# Designing a minibinder against an RloB domain

A methionine in a loop, just past the end of an exposed β-strand, marks this site on an RloB domain-containing protein from Actinomycetes. Beside the strand lies a helix bearing acidic residues and arginines. The binding partner was a 69-residue minibinder. All structures and binding outcomes described here came from computation, and none was measured.

Target sequence: MLRVYSEGEATEIDYIDALRRLPEVSEAAAVEVVVEMVGASPLTLVEAAREAKRVASSEVDSYWCVFDVESPDSHPYLKEAAIMARDNGIRLAISNPCFEVWLILHLAAQNAYLTTDEAVHRRSELDGSSDKHVDADLYMPRRGDAVRRAQSLRKRHAGDGTQFPSDNPSTTFDGFLAGLPGAMK

Starting binder: QPFRFILRPGPDGSFRIEDPEALFAFFREYMRRYGDDPRYRRKARDLRDAFARRYLDEDETRRVDEILR

This is the structural model for those sequences.
């Protein structure tokens, strides 16, 4: 079973719910989402996951944190959160500036810098949505495109010498798919 | 300190809120901490809208709406 710690953003919860409902995933894995207080720093989210892992049930195969960098006003302690996660075996899916980058990459390439507000707007333009709801029939078939585009962004940042948390735009949510049995079938 | 809630697969595979009282406690504390900031109020509303479609019955939705007013 995978346990995912989330800030409580509706869009990422909807996406994770759509993903876990895929027949290939539901047959191969169980996912639970722990929603921690919205607006908590990424460090606080990783601390919660670490504490849960320390007292752990043997039924949890991996602990994940999903969080945003934000832009232009980024969260504090992002590097500390990443170091704590690495040192405690907590896996991360980080989106810069926000989860909407992952959604955009299902539908289009995005190389240019985005503020959080711009990413939310761009996603709505691309899929025609007026709210935070994720249309599973639109997004699930396009997971492969999102993975390829996320990897392309990381290569671009590496070539430019741009590192976390300055790597806007980017996402490592493709790593979550890779760590979820059946997600890429 | 239980200002968190858990979404877990139920016996039929549907996501369920493990403890609805934890959900209500989460929204109460959220509003206490962040309720004066319009951005955070909108985030809470978005979460409520997503959950009302999938995980909440009418009474639970009404309780959350009272908290978010």
């Amino acid at each position: 079973m995978l346990r995912v710690y989330s800030e409580g953003e509706a869009t990422e919860i909807d996406y994770i719910d759509a993903l876990r409902r895929l027949p290939e995933v539901s047959e191969a894995a169980a996912v639970e989402v722990v929603v921690e207080m919205v607006g908590a720093s990424p460090l606080t989210l990783v601390e919660a996951a670490r504490e849960a892992k320390r007292v752990a049930s043997s039924e949890v195969d991996s602990y994940w944190c999903v969080f945003d960098v934000e832009s232009p006003d980024s969260h504090p302690y992002l590097k500390e959160a990443a170091i704590m996660a690495r040192d405690n075996g907590i896996r991360l899916a980080i989106s810069n500036p926000c989860f909407e980058v992952w959604l955009i990459l299902h539908l289009a390439a995005q190389n240019a810098y985005l503020t959080t507000d711009e990413a939310v707007h761009r996603r709505s333009e691309l899929d025609g949505s007026s709210d935070k709801h994720v249309d599973a029939d639109l997004y699930m078939p396009r997971r492969g495109d999102a993975v390829r585009r996320a990897q392309s962004l990381r290569k671009r940042h590496a070539g430019d010498g741009t590192q976390f948390p300055s790597d806007n735009p980017s996402t490592t949510f493709d790593g979550f798919l890779a760590g979820l049995p059946g997600a890429m079938k | 300190q239980p200002f968190r809630f858990i979404l877990r697969p139920g016996p039929d595979g549907s996501f369920r809120i493990e403890d609805p009282e934890a959900l209500f406690a989460f929204f109460r504390e959220y509003m206490r901490r962040y309720g004066d900031d319009p951005r955070y109020r909108r985030k809470a509303r978005d979460l409520r809208d997503a959950f009302a479609r999938r995980y909440l019955d009418e009474d639970e939705t009404r309780r959350v709406d009272e908290i978010l007013r």

Initially, the binder's first strand paired with the target's through backbone hydrogen bonds, Phe5 to Val35 and Leu7 to Val33. The binder's first helix covered target Met37, while its second strand and second helix faced target Asp17 and Arg20. Each round changed the template, meaning the best design up to that point.

## The second strand and the target's arginines

With G13N+S14P, the binder was predicted to grip the target worse. Binder Gly13, in the second strand, had made a backbone hydrogen bond to target Arg20. Asn13 made no lasting contact, and that bond passed to Pro14, while neighboring Phe15 lost its packing on target Asp17 and Val33. Replacing a flexible glycine and adding a rigid proline may have distorted this segment, though neither change was tested alone.

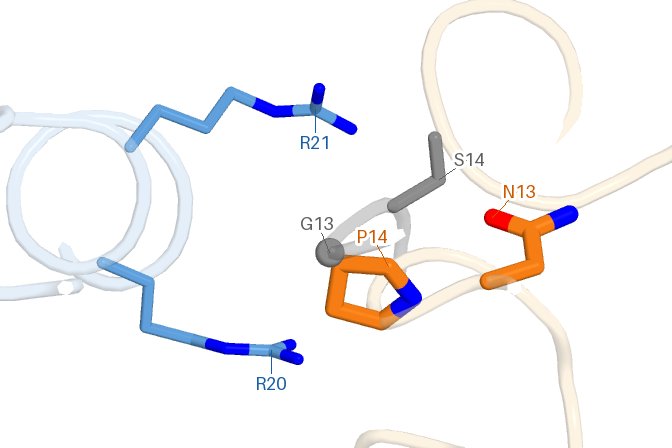
G13N+S14P beside target Arg20 and Arg21, with old side chains in gray, new ones in orange and target residues in blue. Each close-up shows one of several predicted models, with close polar atoms joined by dashes; the discussion ignores those that don't recur across predictions.

S14N+Y34F probably left the binder holding the target more tightly, and the pair entered the template. Binder Ser14 had only grazed target Arg20 and Arg21, whereas the longer Asn14 hydrogen-bonded to Arg21, an amide oxygen being a natural partner for arginine. In the first helix, Phe34 brushed target Met37, Val38 and Gly39 as lightly as tyrosine had. The new bond is the more visible explanation, but the credit belongs to the pair.

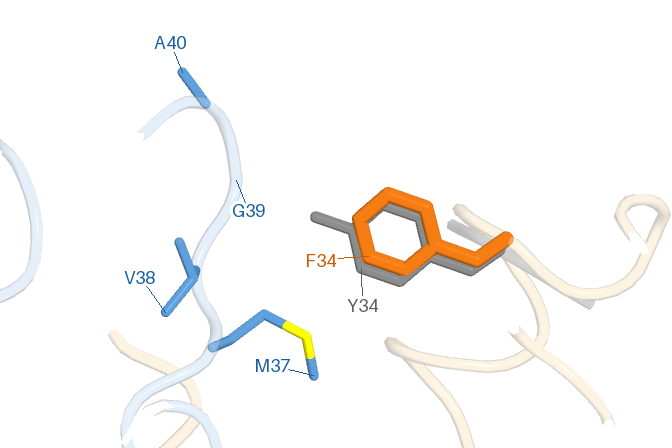
Y34F near target Met37, Val38 and Gly39.

The predicted consequence of F15L+E58D for complex formation was a loss. Binder Phe15 had spanned target Asp17, Arg20 and Val33, and the smaller leucine no longer reached the valine. Position 58, in the third helix, had no steady target contact as either acid. The lost packing may have mattered, although an indirect effect of Asp58 could not be excluded.

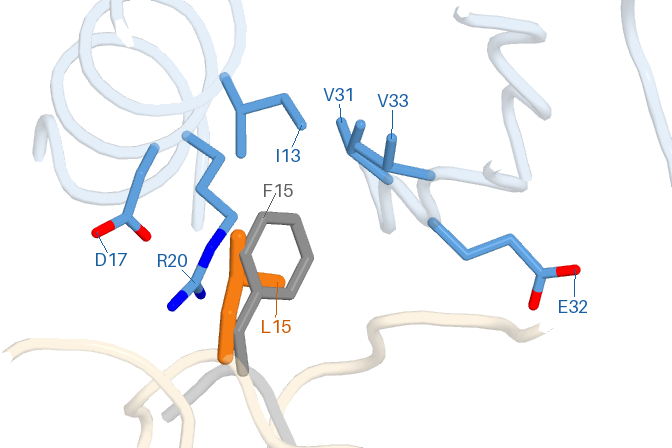
F15L among target Asp17, Arg20 and Val33.

## The paired strands and their surroundings

Introduced into the binder's first strand, I6Y compromised the predicted affinity. Both isoleucine and tyrosine packed on target Val34, so the contacts did not explain the result. A compact, β-branched side chain may simply suit this strand position better than a large ring.

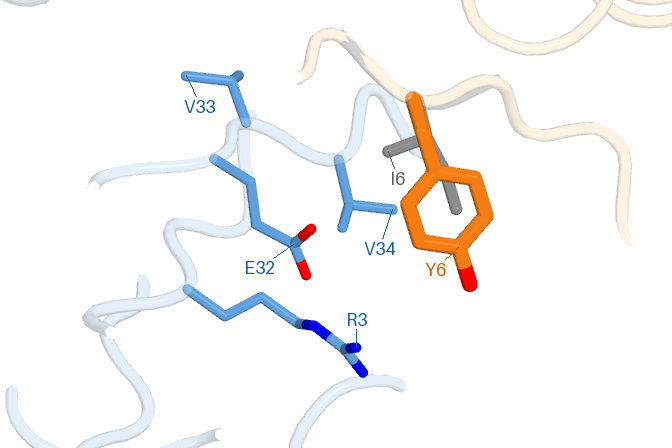
I6Y near target Glu32 and Val34.

F5Y was classed as affinity-reducing in the predictions. The backbone hydrogen bond from binder position 5 to target Val35 survived, but the side chain's packing on that valine disappeared. Fresh contact between binder Phe3 and target Val38 did not compensate. The added hydroxyl was plausibly hard to accommodate in such a nonpolar spot.

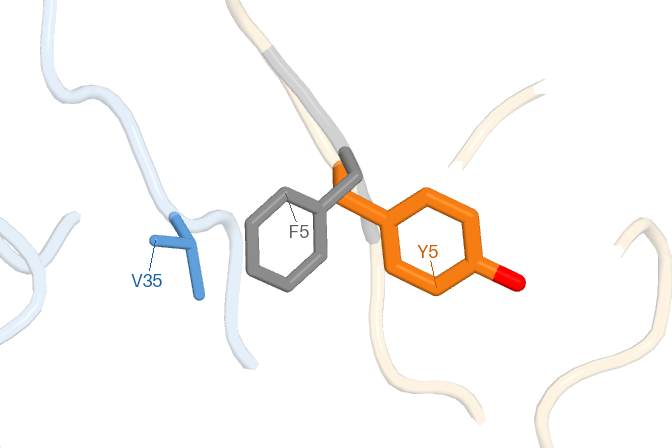
F5Y beside target Val35.

With F3P+F15L, the modelled grip on the target was worse. In the binder's N-terminal loop, Phe3 had packed on target Met37 and hydrogen-bonded to its backbone. Proline, which has no backbone NH, kept only a glancing contact. Leu15 again fell short of target Val33, and binder Arg4 came off target Val34. Any of these losses could have contributed, and the template stood.

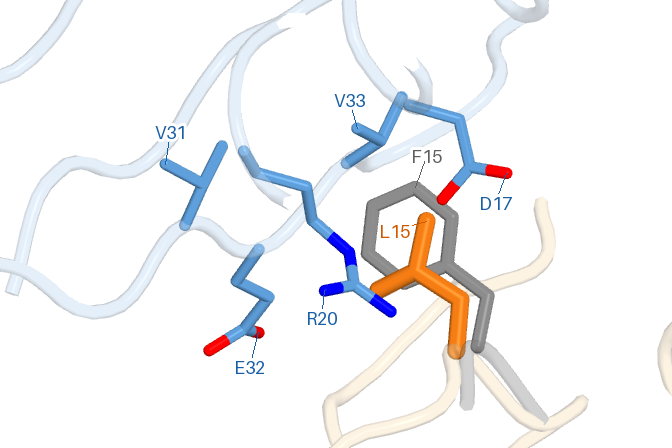
F15L near target Asp17, Arg20 and Val33.

F34L probably left binding just as tight, and it was not adopted. Leucine in the binder's first helix packed on target Met37, which phenylalanine had only skimmed. Elsewhere, binder Tyr55 gained packing on target Ile13, while binder Leu7 lost it on target Val33. These shifts may have offset one another.

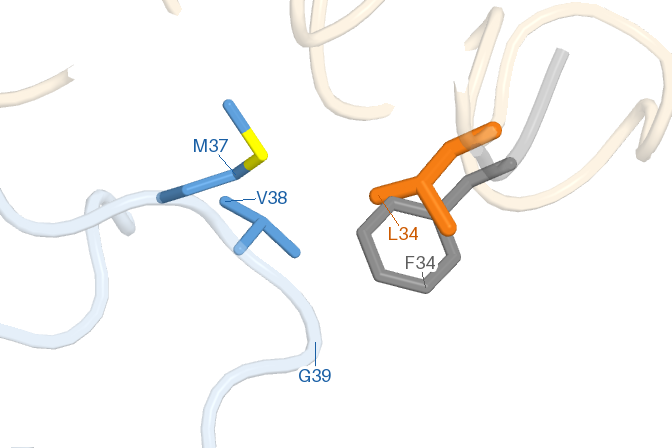
F34L near target Met37, Val38 and Gly39.

## Along the target's helix

For F15I, the computed effect on complex formation was a loss. Isoleucine packed on target Arg20 but not Asp17 or Val33, and the hydrogen bonds from binder Gly13 and Asn14 to target Arg20 and Arg21 disappeared. Branching close to the backbone may have displaced the second strand. A new salt bridge from binder Arg54 to target Asp14 was evidently not enough.

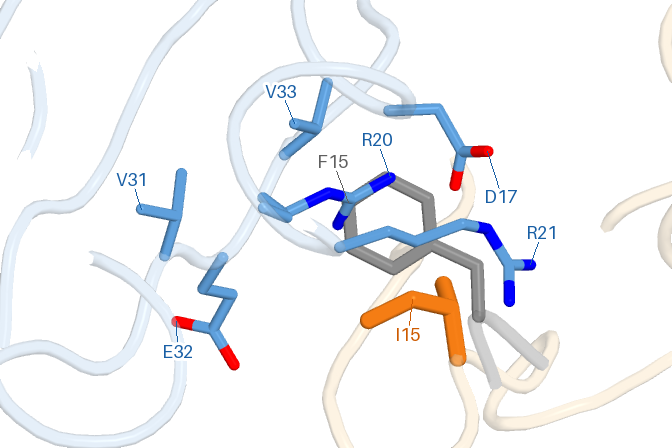
F15I among target Asp17, Arg20, Arg21 and Val33.

Placed in the binder's second helix, F51L improved the predicted affinity and was carried forward. Phe51 had packed on target Ile13, yet Leu51 had no steady target contact, and the only gain was binder Arg54 packing on target Arg21. The contacts offered little explanation. Perhaps the smaller side chain let the helix settle more comfortably.

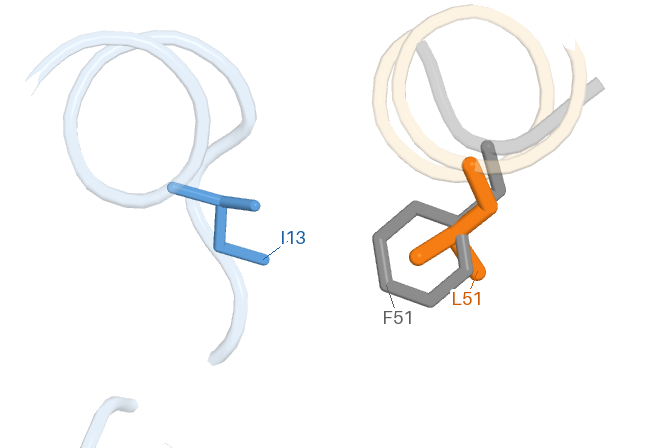
F51L near target Ile13.

The predictions classed F5I+P9Y, both in the binder's first strand, as strongly affinity-reducing. Ile5 kept the backbone bond to target Val35 but, like tyrosine earlier, lost the side-chain packing. Pro9 had rested on target Val31, whereas Tyr9 lay against target Arg20. Giving up nonpolar packing at both ends of the paired strand could account for the large drop, with each change's share unknown.

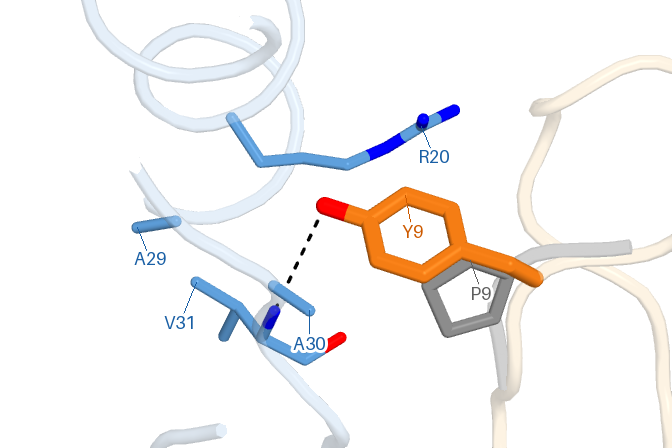
P9Y near target Arg20 and Val31.

With F15Q, the binder was expected to grip the target about the same, so the template was unchanged. Gln15 gave up packing on target Asp17 and Val33 but both packed on and hydrogen-bonded to Arg20. Binder Leu7 gained contact with target Ile13, while Asn14 lost its bond to target Arg21. In this template, a polar contact could apparently stand in for the ring.

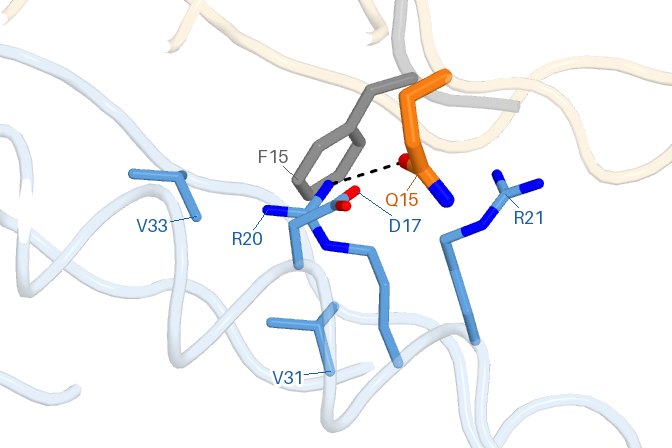
F15Q among target Asp17, Arg20 and Val33.

## The flanks of the paired strands

L7V+E29I probably left the binder attached less tightly. Val7 retained the backbone bond to target Val33 but lost leucine's packing on it. Binder Pro9 also left target Val31, and Gly13 lost its bond to target Arg20. In the first helix, Ile29 packed on target Met37 as glutamate had. The visible losses clustered near the shortened strand residue, though its effect was not isolated.

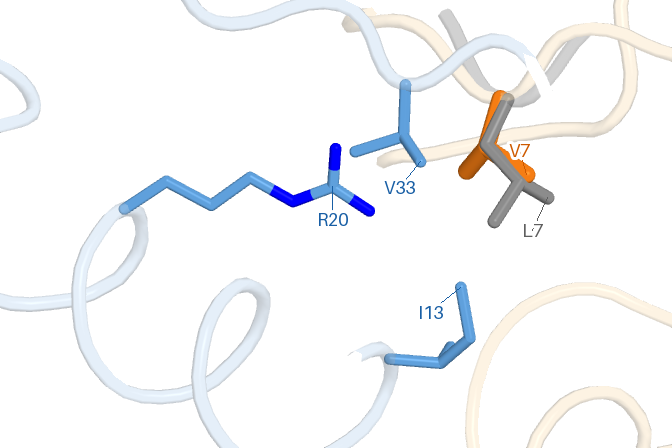
L7V near target Ile13, Arg20 and Val33.

K43R made no appreciable difference to predicted complex formation and was not kept. Lys43, in the binder's second helix, had formed a salt bridge with target Glu9. Arginine preserved it and also reached target Glu70, while binder Arg54 lost its packing on target Arg21. An extra ion pair may be worth little where water competes for the charges.

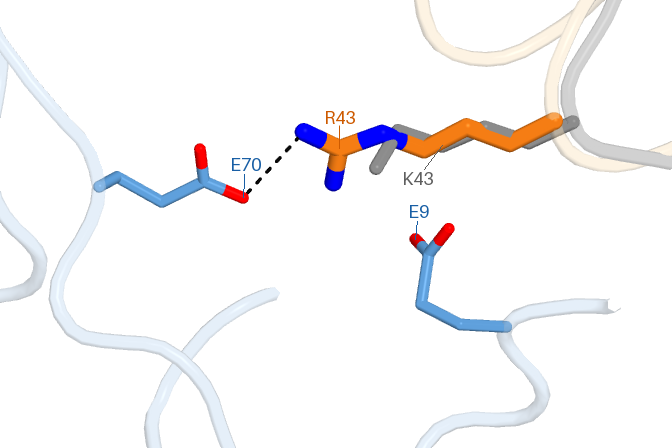
K43R with target Glu9 and Glu70.

Introduced again, now into a template carrying Leu51, F3P+F15L improved the predicted affinity and was adopted. Pro3 still gave up the backbone bond and most contact with target Met37, and Leu15 packed only on target Arg20. Binder Arg33 gained packing on Met37 as Tyr30 lost it, and binder Tyr55 stopped packing on target Asp17. These contacts did not explain the gain. Since only F51L distinguished this template from the earlier one, the pair's effect appeared to depend on position 51.

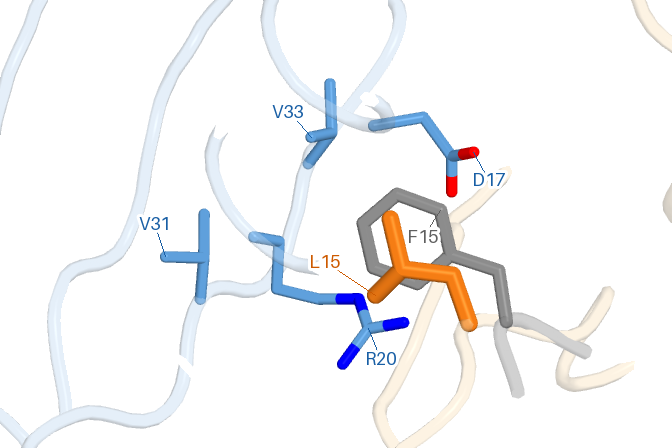
F15L with target Asp17, Arg20 and Val33.

## The helices around the methionine loop

E29D was predicted to be affinity-reducing. Glu29, in the binder's first helix, had packed on target Met37, but aspartate, shorter by a methylene, hardly reached it. Binder Phe34 also lost its packing on target Val38. The glutamate was probably useful for its length, since the charge had not changed.

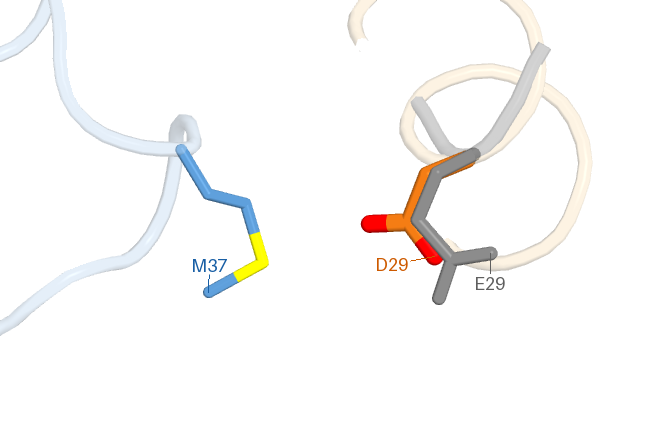
E29D beside target Met37.

With Y30H+L47F, the predicted grip was far worse. Binder Tyr30 had packed on target Val38, whereas His30 made no steady contact. In the second helix, Leu47 had only brushed target Gly8, Ala10 and Ile13, but Phe47 packed on Val35, Glu36 and Met37 in a shifted pose. Binder Phe5, Ile6 and Pro9 lost their packing on target Val35, Val34 and Val31. The bulky ring may have pushed the binder out of position, although His30 could also have contributed.

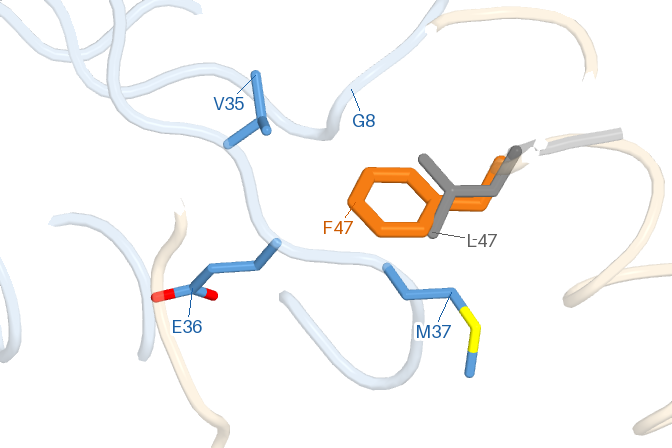
L47F near target Val35, Glu36 and Met37, with the old binder laid onto the new pose.

F26L probably left the binder holding less tightly. Phe26, in the first helix, had touched both target Val35 and Met37, and leucine reached only the methionine. Binder Glu29 and Arg33 came off Met37, although Tyr30 moved onto it. The ring seemed to brace this helix across the junction of the target's strand and loop.

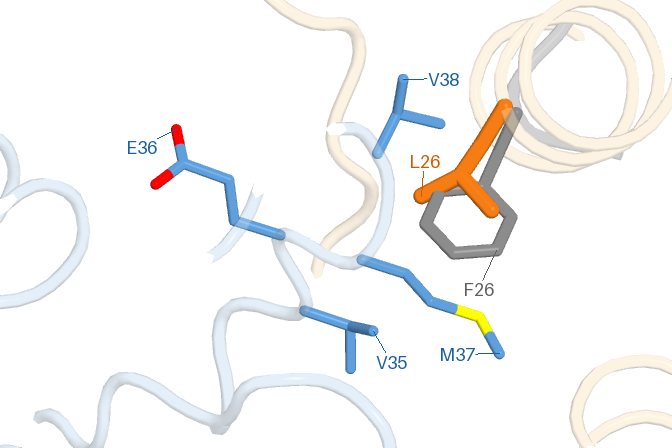
F26L near target Val35, Met37 and Val38.

## What this target wants from a binder

The best design carried F3P+S14N+F15L+Y34F+F51L. Its predicted binding was far better than that of the starting binder, and its interface was modelled with confidence.

Final binder: QPPRFILRPGPDGNLRIEDPEALFAFFREYMRRFGDDPRYRRKARDLRDALARRYLDEDETRRVDEILR

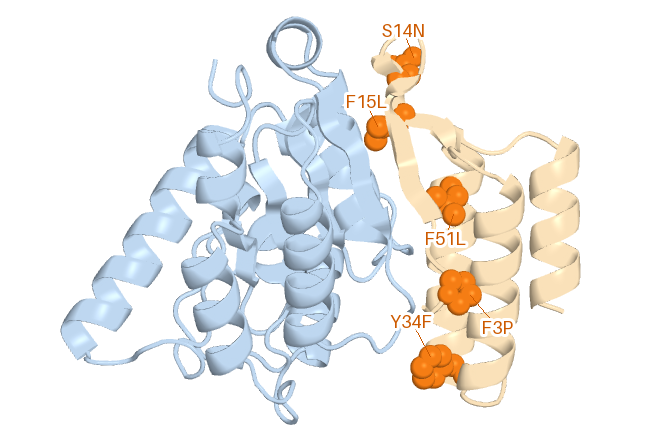
The final complex, with the target in pale blue, the binder in pale orange and side chains that differ from the start as orange spheres.

The predictions favored a binder strand paired with target Val33 and Val35 and backed by well-fitted nonpolar side chains. Phe5 on target Val35 and Ile6 on Val34 each outperformed tyrosine. Leu7 on target Val33 and Pro9 on Val31 also looked worth keeping, though they were replaced only alongside other changes. Around target Met37, the preference was for reach: an aromatic ring at binder position 26 and glutamate over aspartate at 29. Phenylalanine and leucine served equally at 34.

The charged parts of the target were met by complementary polar groups. In the best model, binder Gly13 and Asn14 hydrogen-bonded to target Arg20, with Asn14 also reaching Arg21. Binder Arg4, Arg8, Lys43, Arg53 and Arg54 formed salt bridges with target Glu36, Glu32, Glu9, Asp14 and Asp17, respectively. Of these basic residues only Lys43 was varied, and arginine did no better.

The predictions favored leucine over phenylalanine at binder position 51, and only with that leucine did Pro3 and Leu15 together help. They argued against isoleucine at 15 in the Phe51 template, against shortening the side chains over target Met37 at 26 and 29, and against combining His30 with a bulky Phe47. Additional contacts alone were a poor guide, especially when the binder's packing on the target's valine-rich strand was lost in exchange.